Client: My target is a bleomycin resistance protein from Chloroflexota: MLIEQGRQAALTSIAPRFTVGDLEQALTFYEQLGFVATYQDEGFAIIERDGIDLHLNPSEELPKRHSVCWIGVTNIEALYQEYLPTNAISSPLVAQSWGLKEFSIRDPFRNLILFAESISEEEASAEEGA

My starting antibody Fv is: VH: QVQLQESGPGLVKPSETLSLTCTVSGFLSANDHWHWVRQAPGKGLEWLGVIVQLGRTGYNTPFTSRLTISVDTSKNQFSLKLSSVTAADTAVYYCARYNSKDPGHWGQGTLVTVSS VL: EIVLTQSPDFQSVTPKEKVTITCRASQSVSLALHWYQQKPDQSPKLLIKHASTLESGIPSRFSGSGSGTDFTLTINSLEAEDAATYYCQQPRGSQYTFGQGTKLEIK

A model of the two together, with the target as the first chain:
């Protein structure tokens, strides 16, 4: 076994990168959602929650198309309740027929995060039939 | 599991450059933040600086003119260079990894003495 | 710049008593406050992460509480092995900071 030779490439991490119009405004917004800016300079910030990293890139001009990312969650009902008073919620928590319970938030720069948790097919069917 | 080990000379002459390397077992993840912290004899912990993705760095204000932190991903190493040292720079130097899920992983530390 | 101020700087305590150590941040750090224990000639050891989450392998007599600017580390029923220096630490911004430390001695 030649561990030191021909080291195989591996993907080790991912961090969605959002363009924001004002870094301090973005940091204030994401702090309400439990993210902490663990790195910041004039042109870049890294915010973190629960092992999830997001990057914030300030720009004077926002791109014409917004960024979207999807984040898996445990206990999504508790997260949704946590976020209700922030006024960040863009779409309410809904059980979808494809087996996910989802809600979304939108930051002041129109970047969208979809939060989701798997549900049973039985739970999804009951919700849709209601 | 991540393991960190500091290495470098234990004795440095005044006015010279202190140079240390932290070797990381496993991969240097782009999402991890890599810190240097020191502790002078009998004193508290003092943060020196951090290196993050794309080689971006942040330094504690007293060190901005003397400190360079760099990373070599091909060797799984990140390094500290502190120039123009004096006896006040005598300390145990630690490297550490931070991420928000698993924030508290430290090397064993290495004593660096600045003396003629 | 975020400054962390611990209290007390030093405390001599009797085994089996309850010990409280406080950490006050000059600005809100939300829940991003971690507690470390350091024994002589050892690296700092993480005890509590994110204000109140006990690290795996740490005895249940340790607990943390607080958010924003005011945080507390509590040791219920102190044991002799808990003689150490305790630090709070926050990771916000590029200014990764430690409190000045609280030394506990057992009497």
């Amino acid at each position: 076994m030649l561990i030191e030779q021909g080291r195989q490439a591996a993907l080790t991490s991912i961090a969605p990168r959002f363009t924001v119009g004002d870094l301090e405004q973005a940091l204030t917004f994401y702090e309400q959602l439990g993210f902490v800016a663990t790195y910041q300079d004039e042109g870049f910030a890294i915010i973190e929650r629960d092992g999830i990293d997001l990057h914030l890139n300030p720009s004077e001009e926002l791109p014409k198309r917004h960024s979207v990312c999807w984040i898996g969650v445990t206990n999504i009902e508790a997260l949704y309740q946590e976020y209700l008073p922030t006024n960040a919620i863009s779409s309410p928590l809904v059980a979808q027929s494809w087996g996910l319970k989802e809600f979304s938030i939108r930051d002041p720069f129109r970047n969208l995060i979809l939060f989701a948790e798997s549900i049973s097919e039985e739970e999804a069917s009951a919700e849709e039939g209601a | 599991q991540v393991q960190l080990q500091e290495s470098g000379p234990g004795l440095v002459k005044p006015s010279e450059t202190l140079s240390l390397t932290c070797t990381v077992s496993g991969f240097l993840s782009a999402n991890d933040h890599w810190h240097w912290v020191r502790q002078a004899p009998g004193k508290g912990l003092e943060w020196l600086g951090v290196i993050v993705q794309l080689g971006r760095t942040g330094y504690n204000t007293p060190f901005t003119s003397r400190l360079t932190i760099s990373v070599d991903t091909s060797k799984n190493q990140f390094s500290l260079k502190l120039s123009s040292v004096t006896a006040a720079d005598t300390a145990v130097y630690y490297c550490a990894r931070y991420n928000s899920k698993d924030p508290g992983h430290w090397g064993q530390g290495t004593l660096v003495t600045v003396s003629s | 710049e975020i400054v962390l101020t611990q209290s007390p700087d030093f405390q001599s305590v009797t085994p089996k008593e309850k010990v409280t150590i406080t950490c006050r941040a000059s600005q809100s750090v939300s829940l991003a406050l971690h507690w470390y224990q350091q024994k002589p000639d050892q690296s700092p050891k993480l005890l509590i992460k994110h204000a109140s989450t006990l690290e795996s392998g740490i005895p249940s007599r340790f607990s943390g509480s607080g958010s924003g600017t005011d945080f507390t580390l509590t040791i219920n029923s102190l044991e002799a092995e808990d003689a150490a220096t305790y630090y709070c630490q926050q990771p916000r911004g590029s200014q990764y900071t430690f409190g000045q430390g609280t030394k506990l001695e057992i009497k």

Where does it sit?

Consultant: Mainly across the target's strands, where Thr38, Tyr39, Phe44 and Ile46 offer packing surfaces among acidic Asp41, Glu48 and Asp53. All structures and binding outcomes here are computed rather than measured. Numbering is sequential along each chain; binder residues are labelled VH or VL, and the rest are the target's.

Client: VL Gly93 makes a backbone hydrogen bond with target Ala37. Is VL p.Gly93His a good or bad idea for binding?

Consultant: A bad idea; predicted binding drops. No reliable pose emerges, but a bulky ring may hinder the close approach of the two backbones.

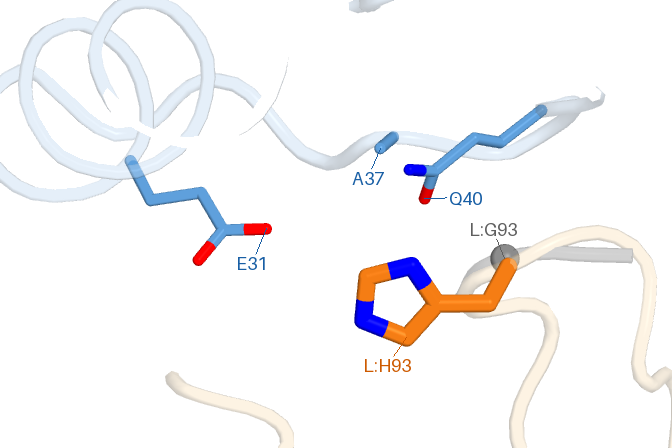
VL p.Gly93His near target Glu31, Ala37 and Gln40, with the old residue gray, the new orange and the target blue. Throughout, dashed lines are the polar contacts of just the one model drawn; the discussion ignores those that don't recur across predictions.

Client: I only have budget for improvements. Does VH p.Asn31Tyr, p.Leu54Asp and p.Ser100Arg with VL p.Pro91Ser qualify?

Consultant: VH Asn31 contacts Ser13, Ile14 and Asp53, VH Leu54 grazes Arg17, VH Ser100 hydrogen-bonds to Glu48 and Gly51, and VL Pro91 rests on Thr38. The set doesn't qualify; predicted binding falls sharply. With no dependable pose, the cause is unclear.

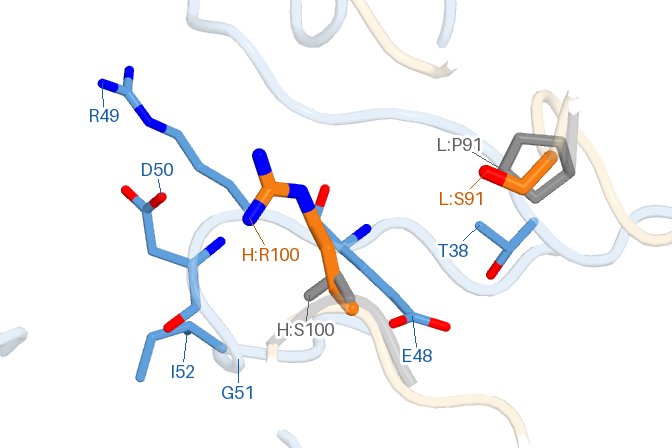
VH p.Ser100Arg and VL p.Pro91Ser laid onto the earlier pose, near target Thr38, Glu48 and Gly51.

Client: Would VL p.Pro91Ser alone, replacing that proline against Thr38, strengthen binding?

Consultant: No, predicted binding stays about the same, so the start stands. Serine only brushes Ala37 and Thr38. VL Tyr96 gains a hydrogen bond to Thr38's backbone while VH His33 loses its bond to Glu48, so gains and losses may cancel.

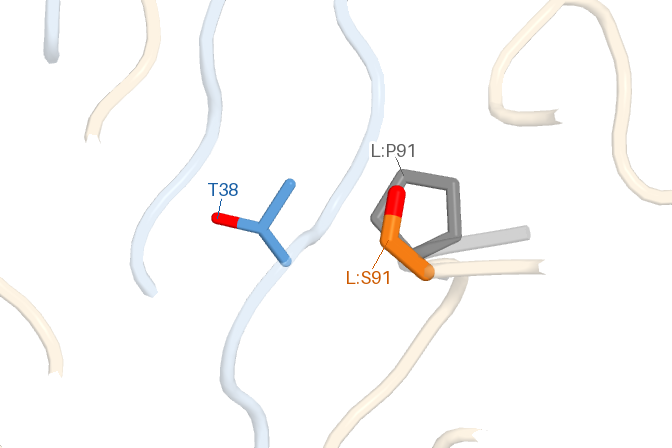
VL p.Pro91Ser beside target Thr38.

Client: VH p.His33Trp and p.Arg56Leu with VL p.Ala32Val and p.Ser94Thr: good idea or bad?

Consultant: VH His33 contacts Thr38, Ile46 and Glu48, while VH Arg56 lies against Tyr39 and Phe44 and pairs with Asp41. VL Ala32 meets Val36, and VL Ser94 bonds to Gln40's backbone. Bad idea; modelled binding is far weaker. The pose is uncertain, though leucine cannot keep the salt bridge.

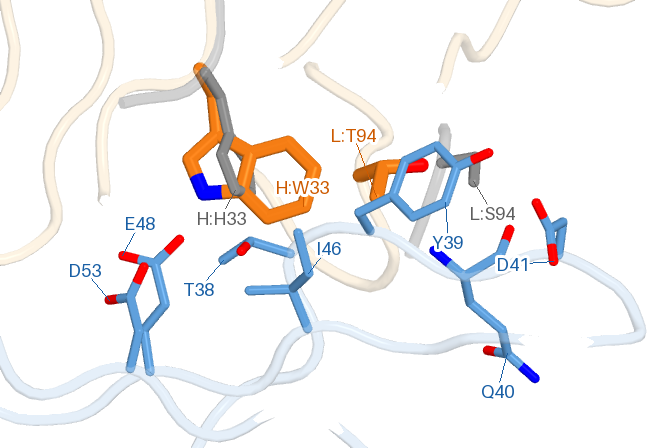
VH p.His33Trp and VL p.Ser94Thr laid onto the earlier pose, near target Thr38, Gln40 and Glu48.

Client: Does VH p.Asn31Asp, p.Tyr98Phe and p.Ser100Glu with VL p.Ser94Asp merit my budget?

Consultant: VH Tyr98 leans on Thr38; the others supply the hydrogen bonds to Ile14, Glu48, Gly51 and Gln40. It doesn't; expected binding plunges. There is no trustworthy pose, but added carboxylates plausibly repel this acidic surface.

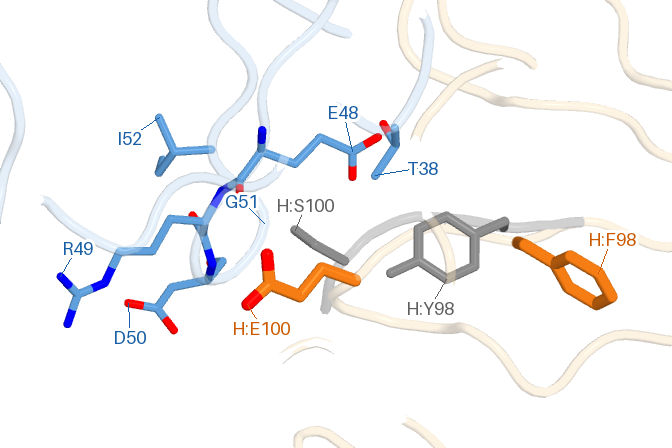
VH p.Ser100Glu and p.Tyr98Phe laid onto the earlier pose, near target Thr38, Glu48 and Asp50.

Client: If the binder carried VL p.Gly93Tyr, at the glycine bonded to Ala37, would binding get stronger?

Consultant: No, it is predicted to weaken. As with histidine, the pose is unresolved, again suggesting too little room for a ring.

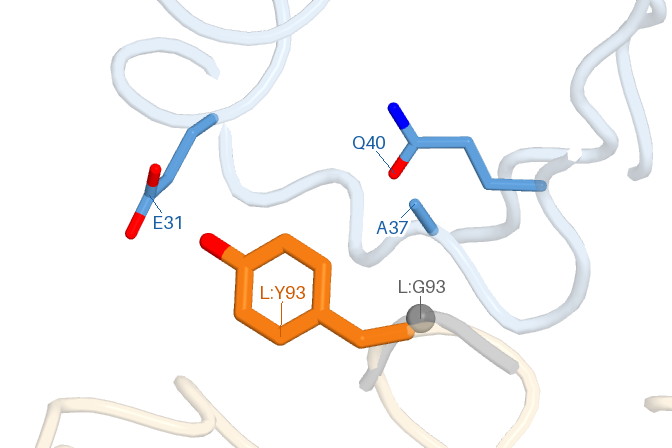
VL p.Gly93Tyr near target Glu31, Ala37 and Gln40.

Client: Is VH p.Asn31His, p.Thr57Phe and p.Lys101Thr with VL p.Ser28Tyr a good idea?

Consultant: VH Asn31 bonds to Ile14's backbone, VH Thr57 skims Tyr39, VH Lys101 skims Asp50 and Gly51, and VL Ser28 has no stable contact. A bad idea; predicted affinity falls steeply. No convincing pose shows which mutation is responsible.

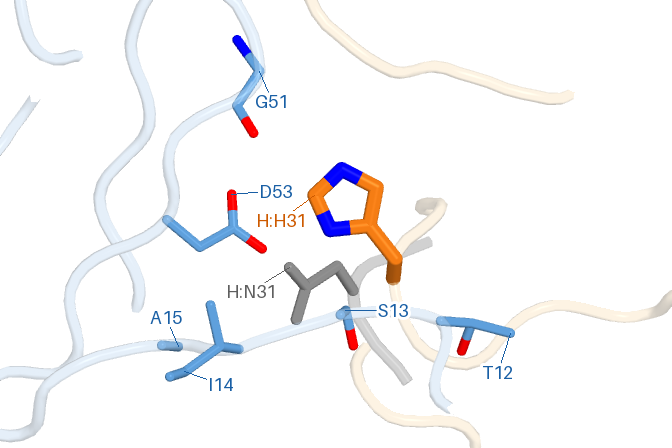
VH p.Asn31His near target Ser13, Ile14 and Asp53.

Client: Does VH p.Tyr98Arg, replacing the ring against Thr38, qualify for funding?

Consultant: It qualifies; predicted binding rises greatly, making this the best design so far. The arginine forms a salt bridge with Glu48, and that charge pairing probably drives the gain. VH Ser100 adds a hydrogen bond to Asp53 and VH Gln53 meets Phe44, although VH Phe27 and VH Asn31 lose contacts.

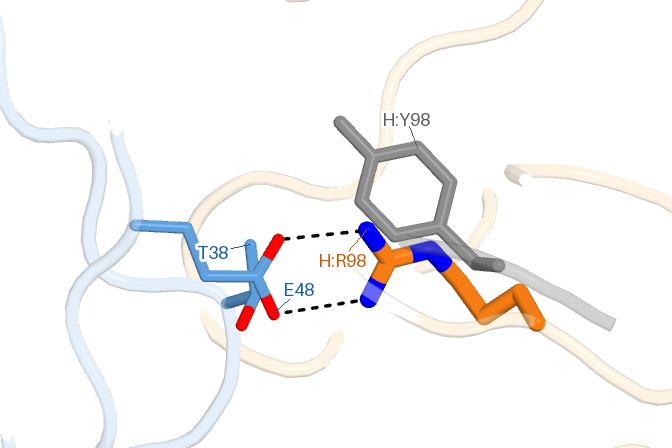
VH p.Tyr98Arg beside target Thr38 and Glu48.

Client: Would adding VH p.Ser29Arg, p.Trp34Tyr and p.Gly55Asp with VL p.Pro91Ser strengthen that design?

Consultant: VH Ser29 grazes Thr12, VH Trp34 and VH Gly55 have no lasting contact, and VL Pro91 sits on Thr38. Yes, computed binding improves, and all four carry forward. VH Arg29 settles against Thr12, VL Ser91 hydrogen-bonds to Ala37's backbone, and the other two still have no target partner. That serine was neutral alone in an earlier round, so it may depend on context, or the gain may lie elsewhere.

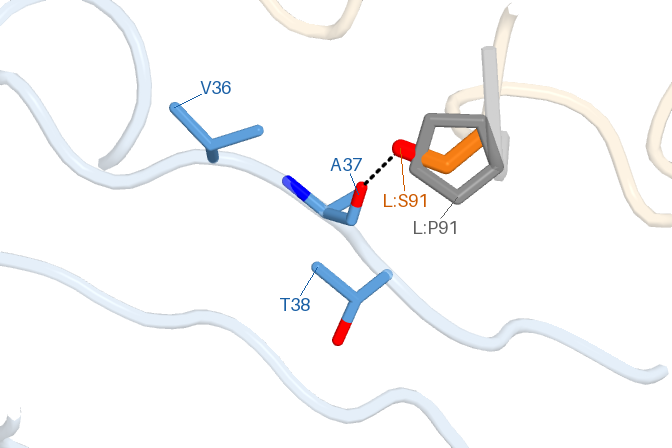
VL p.Pro91Ser near target Val36, Ala37 and Thr38, with the old binder laid onto the new pose.

Client: VH p.Ser100Ala with VL p.Gly93Val and p.Ser94Asn: good or bad?

Consultant: VH Ser100 now hydrogen-bonds to Gly51 and Asp53, while both VL residues just brush Gln40. Bad; predicted binding drops heavily. VL Val93 and VL Asn94 bond to the backbones of Ala37 and Gln40, respectively. VH Ala100 keeps the packing but loses the hydrogen bonds, so the missing hydroxyl is a plausible cause, though not isolated.

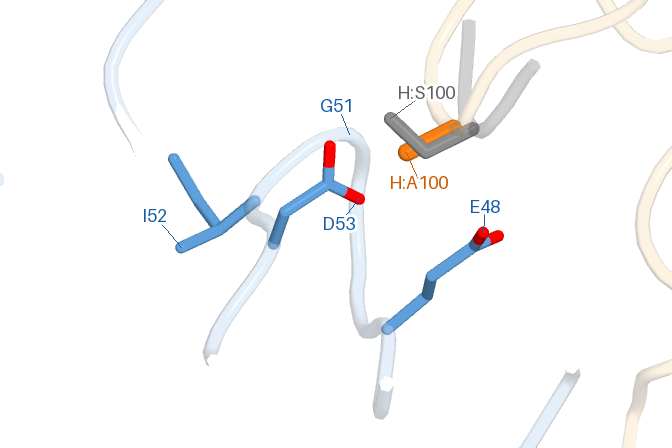
VH p.Ser100Ala near target Glu48, Gly51 and Asp53.

Client: Is VH p.His33Gln, p.Val52Tyr and p.Arg98His with VL p.Gly93Thr worth my budget?

Consultant: VH His33 and VH Val52 together cover Thr38, Tyr39 and Ile46, VH Arg98 pairs with Glu48, and VL Gly93 grazes Gln40. It isn't; modelled binding is much weaker. No pose is reliable, but histidine, shorter and mostly uncharged, probably cannot sustain the salt bridge.

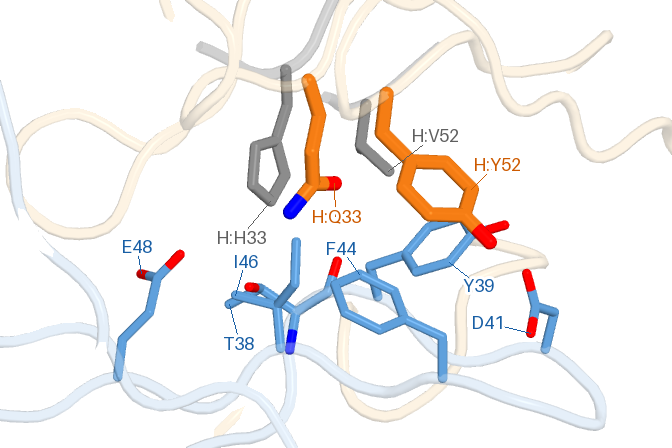
VH p.His33Gln and p.Val52Tyr laid onto the earlier pose, near target Thr38, Tyr39 and Ile46.

Client: With VH p.Leu54Gly, p.Gly58Asn and p.Gly104Glu, would binding get stronger?

Consultant: Of these, only VH Gly58 reaches the target, lightly, at Tyr39. Yes, predicted binding strengthens, and this becomes the best design so far. VH Asn58 lies against Tyr39 and hydrogen-bonds to Gln40's backbone, and VL His50 gains a bond to Glu48. The other two new residues make no consistent contact, so asparagine is the likeliest contributor, though indirect effects remain possible.

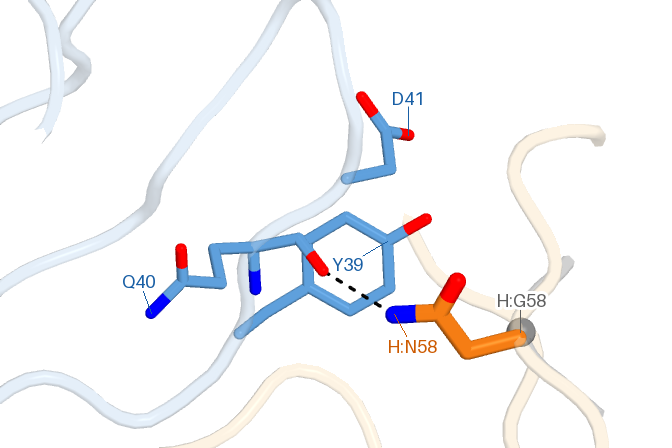
VH p.Gly58Asn near target Tyr39, Gln40 and Asp41.

Client: Good idea or bad: VH p.Gln53Tyr and p.Arg56Met with VL p.Ala32Val?

Consultant: VH Gln53 bonds to Arg17 and meets Phe44, VH Arg56 pairs with Asp41, and VL Ala32 skims Val36 and Ala37. Bad; expected affinity falls a long way. The pose is unsettled, but methionine lacks the charge to pair with Asp41, which may contribute.

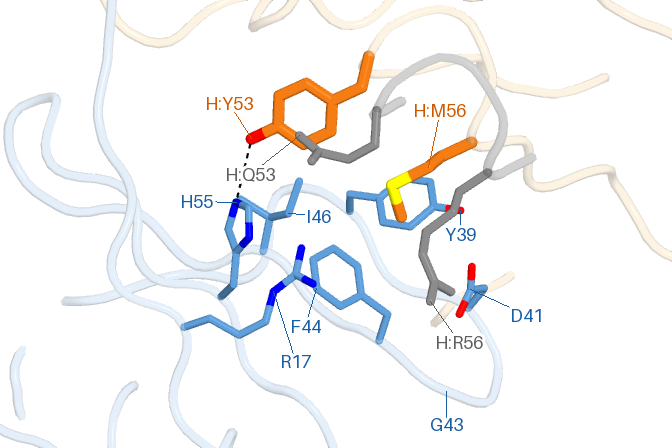
VH p.Arg56Met and p.Gln53Tyr near target Arg17, Asp41 and Phe44.

Client: Does VH p.Phe27Gln, p.Arg56Leu, p.Arg98Asn and p.Lys101Gly qualify as an improvement?

Consultant: VH Phe27 rests on Arg7, the arginines pair with Asp41 and Glu48, and VH Lys101 bonds to Gly51's backbone. It doesn't; predicted binding is far lower. VH Leu56 keeps only Phe44, and the other three disengage. Removing positive charges that face an acidic site probably explains much of the loss.

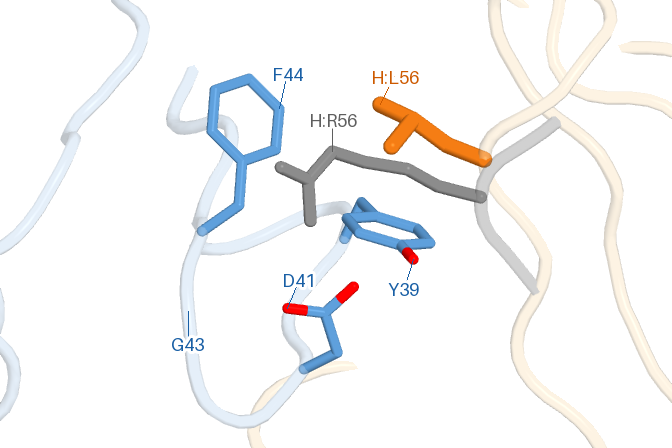
VH p.Arg56Leu near target Tyr39, Asp41 and Phe44.

Client: Would VH p.Arg29Ser, p.Arg98Tyr and p.Glu104Gly with VL p.Ser91Pro tighten binding?

Consultant: VH Arg98 pairs with Glu48 and VL Ser91 bonds to Ala37; the others lack regular contacts. No, computed binding weakens. VH Ser29 grazes Thr12, VL Pro91 returns to Thr38, and VH Tyr98 hydrogen-bonds to Glu48, perhaps a poor substitute for a salt bridge.

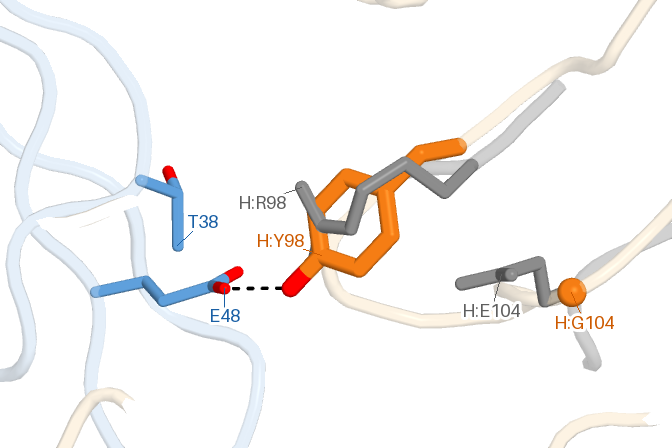
VH p.Arg98Tyr and p.Glu104Gly, with target Thr38 and Glu48.

Client: Is VH p.His33Ser and p.Ser100Lys with VL p.His50Tyr a good idea?

Consultant: VH His33 covers Thr38 and Ile46, VH Ser100 bonds to Gly51 and Asp53, and VL His50 contacts Val36 and Glu48. A bad one; predicted binding drops sharply. VH Lys100 forms a salt bridge with Asp53, but VH Ser33 loses the packing and VL Tyr50 keeps only Val36. Those losses apparently outweigh the new charge pair.

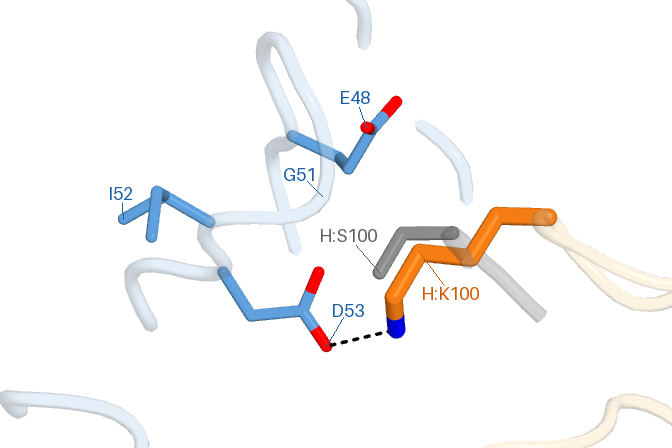
VH p.Ser100Lys near target Glu48, Gly51 and Asp53.

Client: Does VH p.Asn31Ser and p.Arg98Tyr with VL p.Gly93Ser make my budget?

Consultant: VH Asn31 rests on Ser13, VH Arg98 pairs with Glu48, and VL Gly93 brushes Gln40. It doesn't; predicted binding goes down. Both serines make only faint contact, and VH Tyr98 again trades the salt bridge for a hydrogen bond, the likely cost.

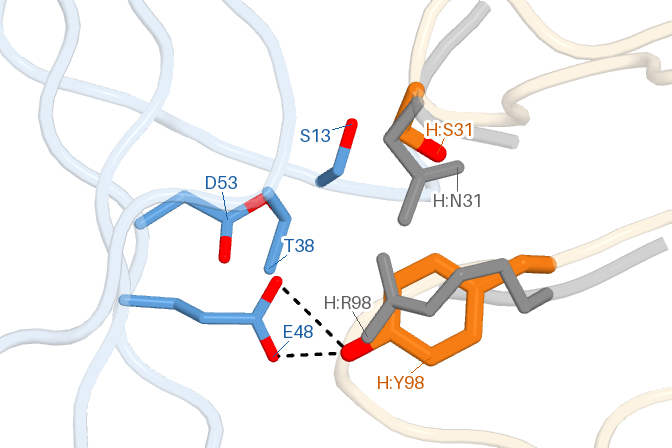
VH p.Arg98Tyr and p.Asn31Ser near target Ser13, Thr38 and Glu48.

Client: Which design is best overall?

Consultant: The one from round twelve, with a confidently modelled interface and far better predicted binding than the start. It carries VH p.Ser29Arg, p.Trp34Tyr, p.Leu54Gly, p.Gly55Asp, p.Gly58Asn, p.Tyr98Arg and p.Gly104Glu, plus VL p.Pro91Ser.

Its sequence is: VH: QVQLQESGPGLVKPSETLSLTCTVSGFLRANDHYHWVRQAPGKGLEWLGVIVQGDRTNYNTPFTSRLTISVDTSKNQFSLKLSSVTAADTAVYYCARRNSKDPEHWGQGTLVTVSS VL: EIVLTQSPDFQSVTPKEKVTITCRASQSVSLALHWYQQKPDQSPKLLIKHASTLESGIPSRFSGSGSGTDFTLTINSLEAEDAATYYCQQSRGSQYTFGQGTKLEIK

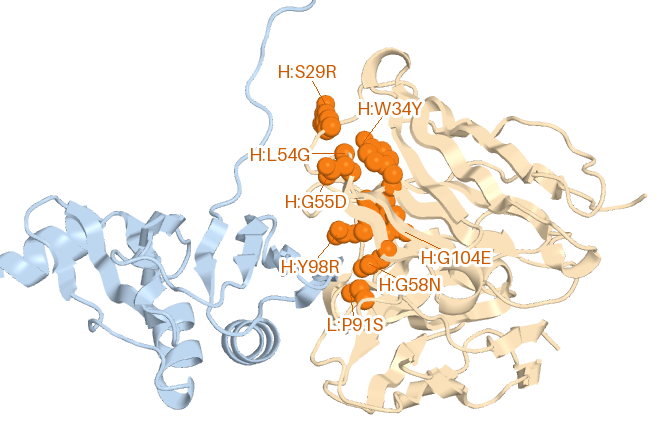
The whole final complex, with the target pale blue, the binder pale orange and side chains that differ from the start as orange spheres.

Client: So what does this target want from a binder?

Consultant: The predictions favor well-placed arginines facing its acids: VH Arg98 at Glu48, VH Arg56 at Asp41, and VL Arg92 at Glu24 and Glu31. Only the first has its benefit isolated by a single mutation.

They also favor compact packing over Thr38, Tyr39 and Ile46, supplied by VH His33, VH Val50 and VH Val52. Around that, small polar side chains reach the target's backbone: VH Ser100 at Gly51, VH Asn58 at Gln40 and VL Ser91 at Ala37.

They disfavor rings at VL position 93. On the weaker evidence of combined mutations, they also disfavor removing the salt-bridging VH arginines, replacing VH His33 or VH Ser100, and placing carboxylates against Glu48 and Asp53.